Substitutions at the Interface Between a Helical Minibinder and a Penicillinase Repressor

The target is a penicillinase repressor from Lachnospiraceae, and the binder is a minibinder of 68 residues.

Target sequence: MKNLKLSNKEMDVMLVFWNSDEALASSDIPKIESSLNINTVRVAIKNLLKKSVIEVADIAQRGTVLTRTYRPTISFEDYLSGQLEHMNFNSLNLMSTLIRRETNDENLDELEKIIQEHRHSIK

Starting binder sequence: MTKEEYKKKYKKFKKLYQKVFKKIMKKNGGLSEDDMELLALYLYVAATGDAEKMDEFMEEFKKYLEKN

A model of the two together, with the target as the first chain:
């Protein structure tokens, strides 16, 4: 099983990428998240590349220089799903959560029909 | 609600959720079932696109962050 463990600083940087609509250069990230200094960002990006969770997107101009930009290879949603699955939060738990949070009676009625029909089909 | 307004609200929702996500994932003593359900609420909104649930869940996230 592939380990997608991210350090705290790697997570902080990864969240900046996941919240961006555009590929980002390393120099862009401290401008977006000022708690991250450029040296921390550069180390994190190196490690995130090794883990294949980001990739080089293109070359862009930043001020007077050309630099690499990066983008995620996996969505935040895919990462989250994998983490919940790793913690044994399985599909039954997720379905239970969705049902408990569902407040539309028509949707609940439809779910009930699906369950009843399925139960009949497996007899 | 316009597609632009939904998209802006979703970004706010995602950012707020990510603060909760970071705090829960930093816990050393293992995660409770309540913690794991809280983490899953993001996927509910991502799957359904339900803007009312975004508002409801954002209030839960704010309360969690105030408490923790």
């Amino acid at each position: 099983m592939k380990n997608l463990k991210l350090s705290n600083k790697e997570m902080d940087v990864m969240l900046v990428f996941w919240n961006s609509d555009e590929a980002l250069a390393s120099s862009d990230i401290p401008k977006i998240e000022s708690s991250l200094n450029i040296n921390t960002v550069r180390v994190a990006i190196k490690n995130l590349l090794k883990k294949s969770v980001i990739e080089v997107a293109d070359i862009a101009q930043r001020g007077t220089v050309l630099t690499r930009t990066y983008r995620p290879t996996i969505s935040f949603e895919d990462y989250l799903s994998g983490q919940l699955e790793h913690m044994n939060f399985n599909s039954l738990n997720l379905m239970s959560t969705l049902i408990r949070r569902e407040t539309n009676d028509e949707n609940l009625d439809e779910l009930e029909k699906i369950i009843q029909e399925h139960r009949h089909s497996i007899k | 609600m316009t597609k632009e307004e939904y998209k802006k609200k979703y970004k706010k929702f995602k950012k707020l959720y990510q603060k909760v996500f970071k705090k829960i994932m930093k816990k050393n003593g293992g995660l409770s079932e309540d913690d794991m359900e809280l983490l899953a609420l993001y996927l509910y909104v991502a799957a359904t696109g339900d803007a009312e649930k975004m508002d409801e869940f954002m209030e839960e996230f704010k309360k969690y962050l105030e408490k923790n």

All structures here are computed, and each effect on binding is a computational judgement drawn from how a structure prediction model scored the interface; nothing was measured.

The first mutant carried Y10K + E37L, one substitution in the binder's first helix and one in its second. Predicted binding was unchanged, so the starting design stayed the incumbent. Y10 had hydrogen-bonded to the target's E77, and K10 found no steady partner. E37 had formed a salt bridge with the target's R100, whereas L37 packed against L94, T97 and L98. The new nonpolar contacts may have offset the lost polar ones.

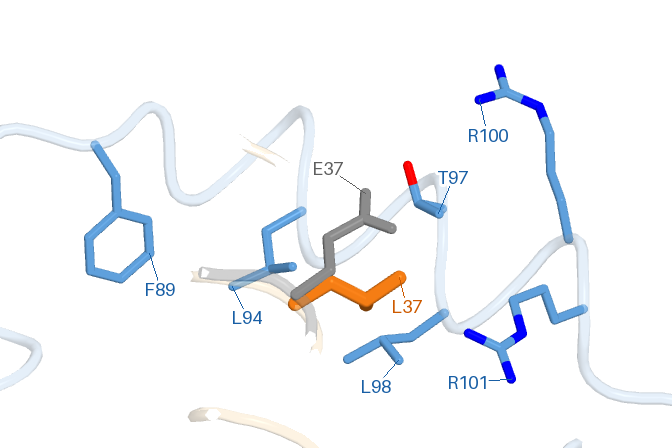
E37L beside the target's L94, T97, L98 and R100, with the old side chain in gray, the new one in orange and the target's residues in blue. Here and below, any dashes link polar atoms that lie close in one sampled model; only those that persist from model to model count as bonds in the text.

The next mutant, F21R + L31W, ranked far worse than the incumbent and was dropped. F21, in the first helix, had sat among the target's M11, F76, Y79 and L80, while L31, in the loop after it, had packed on M87. The model gave neither new side chain a reliable position. A positive charge is probably unwelcome in the largely nonpolar surroundings of F21, though the pair leaves the share of L31W unknown.

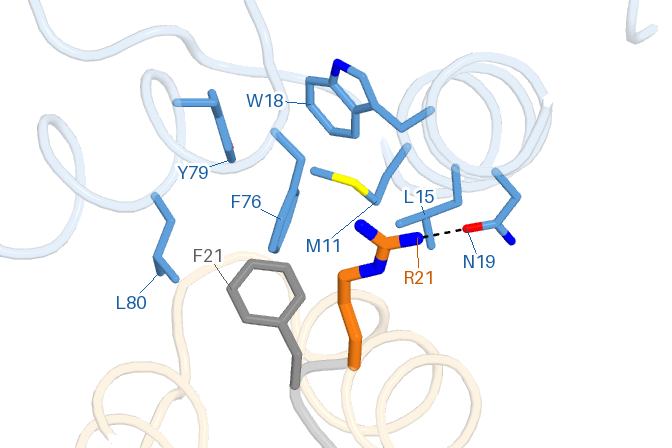
F21R beside the target's M11, F76, Y79 and L80.

L41I + Y42K, both in the second helix, was predicted to be severely damaging, and the incumbent stood. Y42 had packed on the target's F76, E77 and L80 and hydrogen-bonded to E77. K42 kept F76 and gained a salt bridge with E77, but lost L80. I41 made only slight contact with L98, in place of L41's packing on R101. Lysine probably covers a nonpolar patch less well than tyrosine, even with a charge partner nearby, but the two effects cannot be separated.

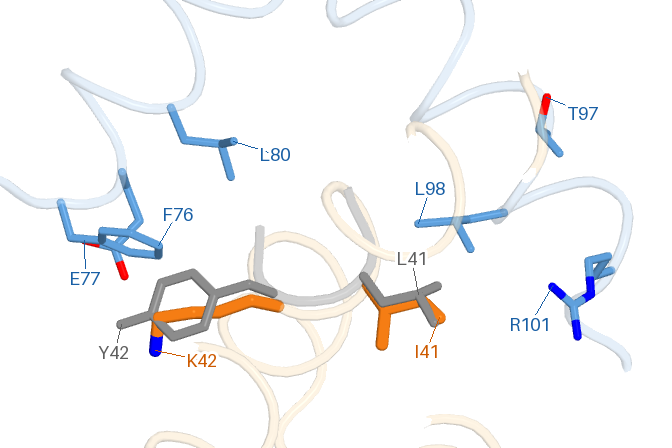
L41I and Y42K beside the target's F76, E77, L80, L98 and R101.

Y44F, a single substitution in the second helix, improved predicted binding and became the new incumbent. Both side chains packed on the target's L98. The tyrosine's hydroxyl had no modelled polar partner on the target, so losing it probably cost little. Elsewhere, the binder's L43 gained contact with L84, while K53 and F57 lost contacts with R101.

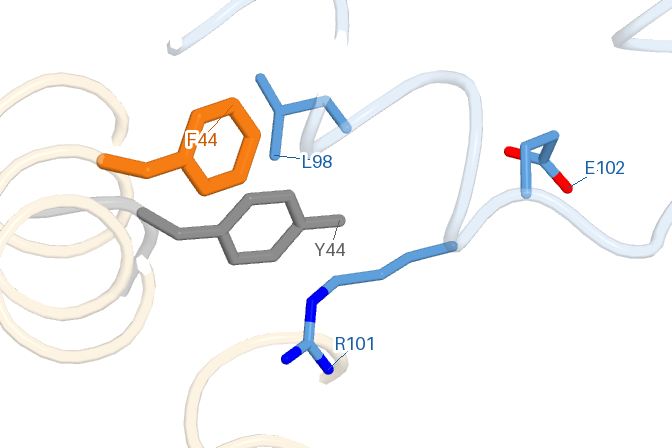
Y44F beside the target's L98 and R101.

With F44 in place, the Q18H + Y42L mutant was predicted to destabilize the complex strongly, and it was not kept. H18, in the first helix, preserved Q18's packing on the target's L15 and F76 and its hydrogen bond to N19. L42 preserved much less: it grazed L80 and lost both the packing on F76 and the hydrogen bond to E77. Leucine cannot supply tyrosine's polar group, which points towards position 42, but Q18H was not tested alone.

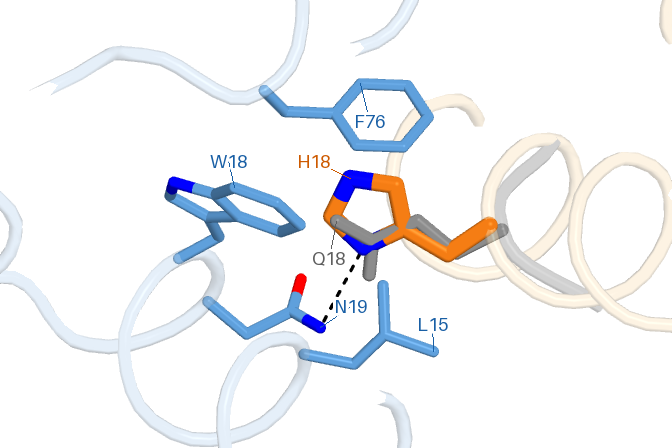
Q18H beside the target's L15, N19 and F76.

L41M + F44E made the modelled interaction much weaker, and the incumbent remained. M41 still packed on the target's R101. E44 formed a salt bridge with that same arginine but gave up F44's packing on L98. Placing a charge near nonpolar L98 may have cost more than the new ion pair returned, although L41M could also have contributed.

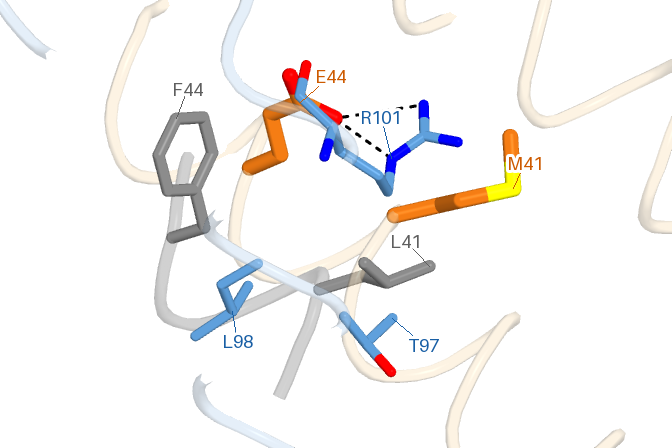
L41M and F44E beside the target's L98 and R101.

Y10N + K22W, both in the first helix, ranked far worse and went no further. N10 lost the hydrogen bond to the target's E77. K22 had paired with D12 and packed on L15; W22 instead packed on N8, M11 and D12, with a hydrogen bond to D12. Tryptophan carries no charge to balance the aspartate, a likely penalty, but the combination does not show which substitution did the harm.

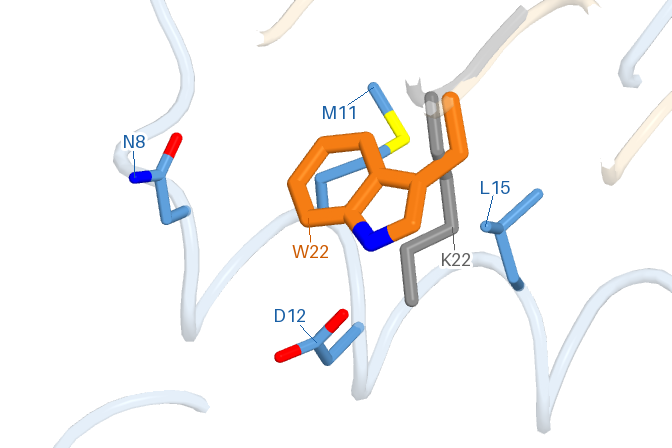
K22W beside the target's N8, M11, D12 and L15.

F21R returned in the F21R + L31F mutant, which was again predicted to be strongly damaging and was discarded. The model could not place R21 or F31 with confidence, so any new contacts are unknown. What the incumbent had was clear: F21 against the target's M11, F76, Y79 and L80, and L31 against M87. Arginine's charge again seems a poor match for the first of these sites.

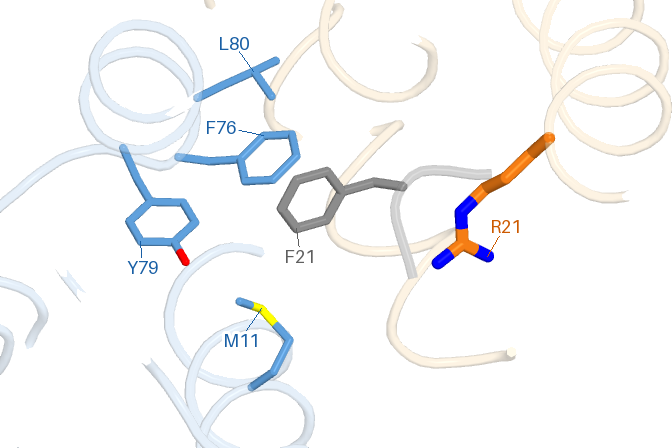
F21R, laid onto the earlier design's pose, beside the target's M11, F76, Y79 and L80.

K15R + L39A ranked better, and both substitutions were carried forward. K15, in the first helix, and its replacement R15 both packed on the target's N19. In the second helix, L39 had packed on L80 and L84, and A39 reached only L84. Elsewhere, the binder's E56 gained a salt bridge with R101, and A40 exchanged F89 for T97. Losing nonpolar contact at position 39 does not explain a gain, and the contacts do not settle where it came from.

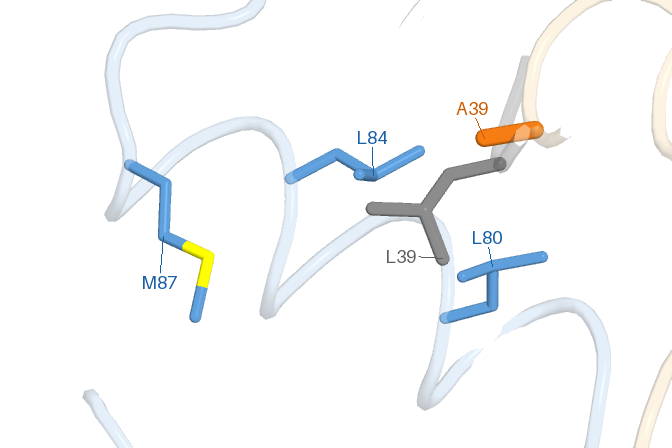
L39A beside the target's L80 and L84.

Q18M + A39Y was predicted to weaken binding greatly, leaving the incumbent in place. M18 packed on the target's L15, W18, N19 and F76 but lost Q18's hydrogen bond to N19. Y39 packed on L80, L84 and F89 and hydrogen-bonded to S81, far more than A39 had done. Added contact clearly did not guarantee a better prediction, and these contacts do not account for the size of the drop.

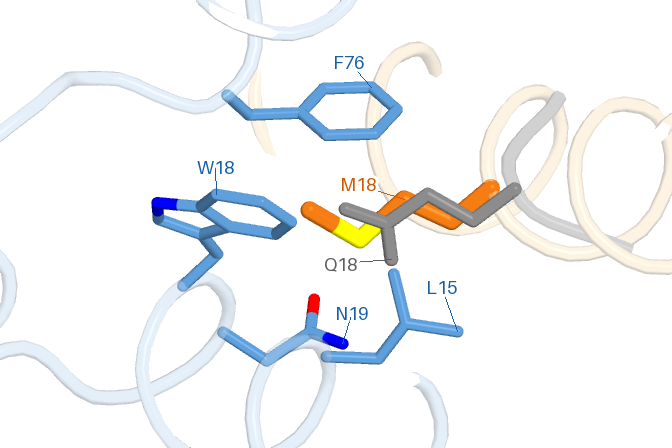
Q18M beside the target's L15, W18, N19 and F76.

F21E + F44I was also predicted to be highly damaging, and neither substitution was retained. F21 had kept its packing on the target's M11, F76, Y79 and L80, and F44 its packing on L98; neither replacement had a dependable modelled position. Glutamate's negative charge is probably as ill suited to the F21 site as arginine's positive one, with the effect of F44I left open.

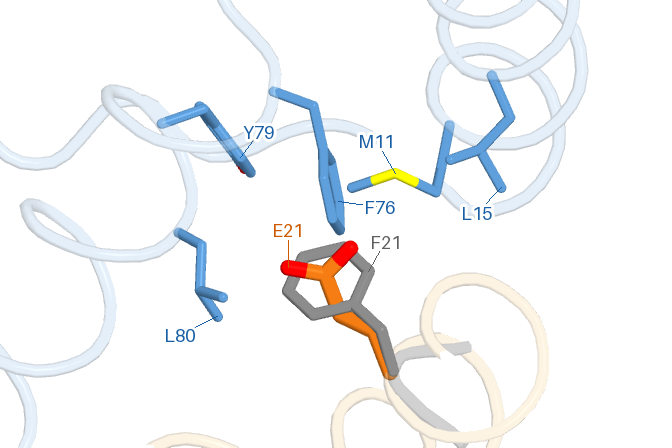
F21E, laid onto the earlier design's pose, beside the target's M11, F76, Y79 and L80.

K11Q, alone in the first helix, was predicted to be tolerated: it ranked level with the incumbent, which was kept. K11 had formed a salt bridge with the target's D21, while Q11 only brushed N19. Since the neutral side chain did about as well, that ion pair probably adds little to predicted binding.

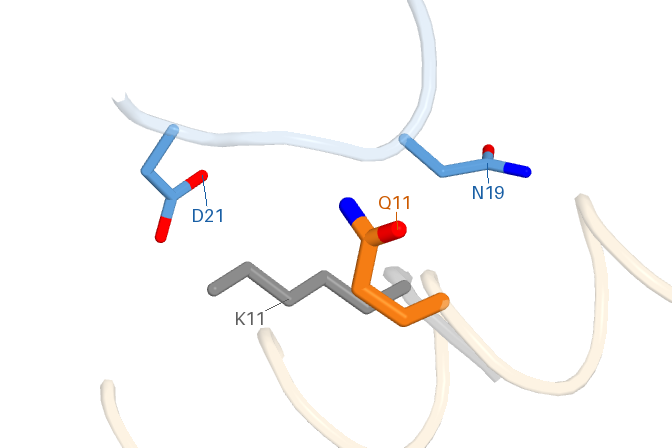
K11Q beside the target's N19 and D21.

A39R, another single substitution, sharply reduced predicted binding and was rejected. A39 had packed on the target's L84, and the model found no trustworthy placement for R39. With no second substitution to share the blame, the loss belongs to arginine at this position, plausibly because its charge suits nonpolar L84 badly.

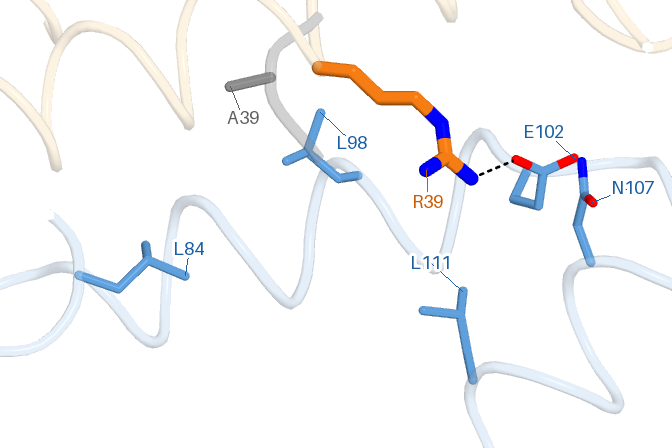
A39R beside the target's L84 and L98.

E37T left predicted binding unchanged, and the incumbent kept E37. The glutamate had packed on the target's T97 and formed a salt bridge with R101; T37 kept only packing on R101. Pairing charges also means stripping water from them, which may be why losing this salt bridge cost so little.

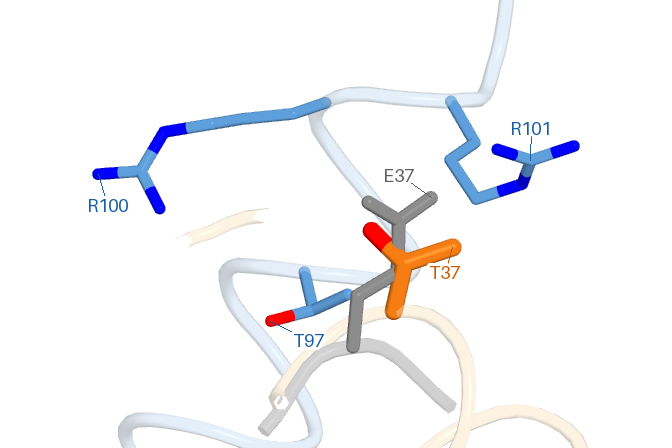
E37T beside the target's T97 and R101.

A39M + F44A was predicted to be advantageous and became the incumbent. M39 packed on both of the target's L80 and L84, where A39 had reached only L84. A44 barely met L98. Nearby, the binder's M36 gained L84 and M87. Methionine's longer nonpolar side chain may account for part of the improvement, but F44A was not separated from it.

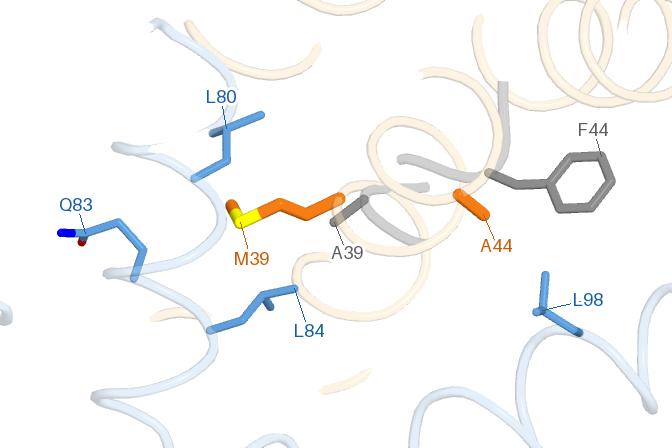
A39M and F44A beside the target's L80, L84 and L98.

M36F + E60D ranked worse, so neither substitution was adopted. F36 still packed on the target's L84, M87 and F89, and D60, in the third helix, still formed a salt bridge with R101. The contacts at the two sites therefore do not explain the decline.

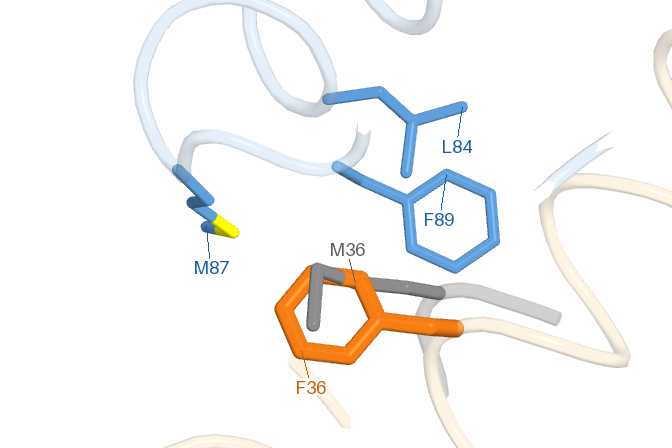
M36F beside the target's L84, M87 and F89.

The overall best design is the incumbent carrying K15R, L39M and Y44A relative to the start, and it ranked far better than the starting design.

Final binder sequence: MTKEEYKKKYKKFKRLYQKVFKKIMKKNGGLSEDDMELMALYLAVAATGDAEKMDEFMEEFKKYLEKN

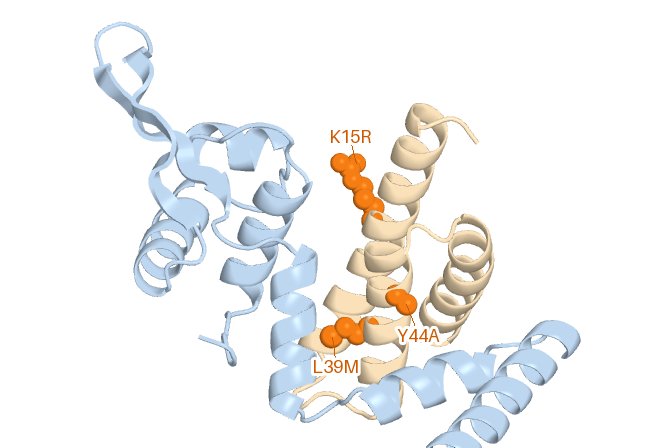
The whole final complex, with the target in pale blue, the binder in pale orange and the side chains that differ from the start as orange spheres.

For this target, the predictions favor a binder that covers the nonpolar surface around F76, Y79, L80 and L84. At position 21, they favor keeping phenylalanine: every mutant with a charge there fell far behind, though always alongside a second substitution. Position 42 appears to want tyrosine, which joins nonpolar packing to a hydrogen bond with E77; lysine and leucine each appeared in much weaker mutants, also in pairs. Position 39 suits an uncharged, nonpolar side chain such as methionine. Arginine there was harmful by itself, and tyrosine came with a large loss that Q18M may share. Position 44, near L98, does not need tyrosine's hydroxyl, and alanine was accepted alongside A39M; glutamate is best avoided, with some doubt. The salt bridges from positions 11 and 37 look dispensable. Keeping Q18, K22, M36 and E60 is the cautious choice, since their substitutions were tested only in losing pairs. Above all, the predictions advise against putting charge into the nonpolar patch, and against judging a substitution by its number of contacts alone.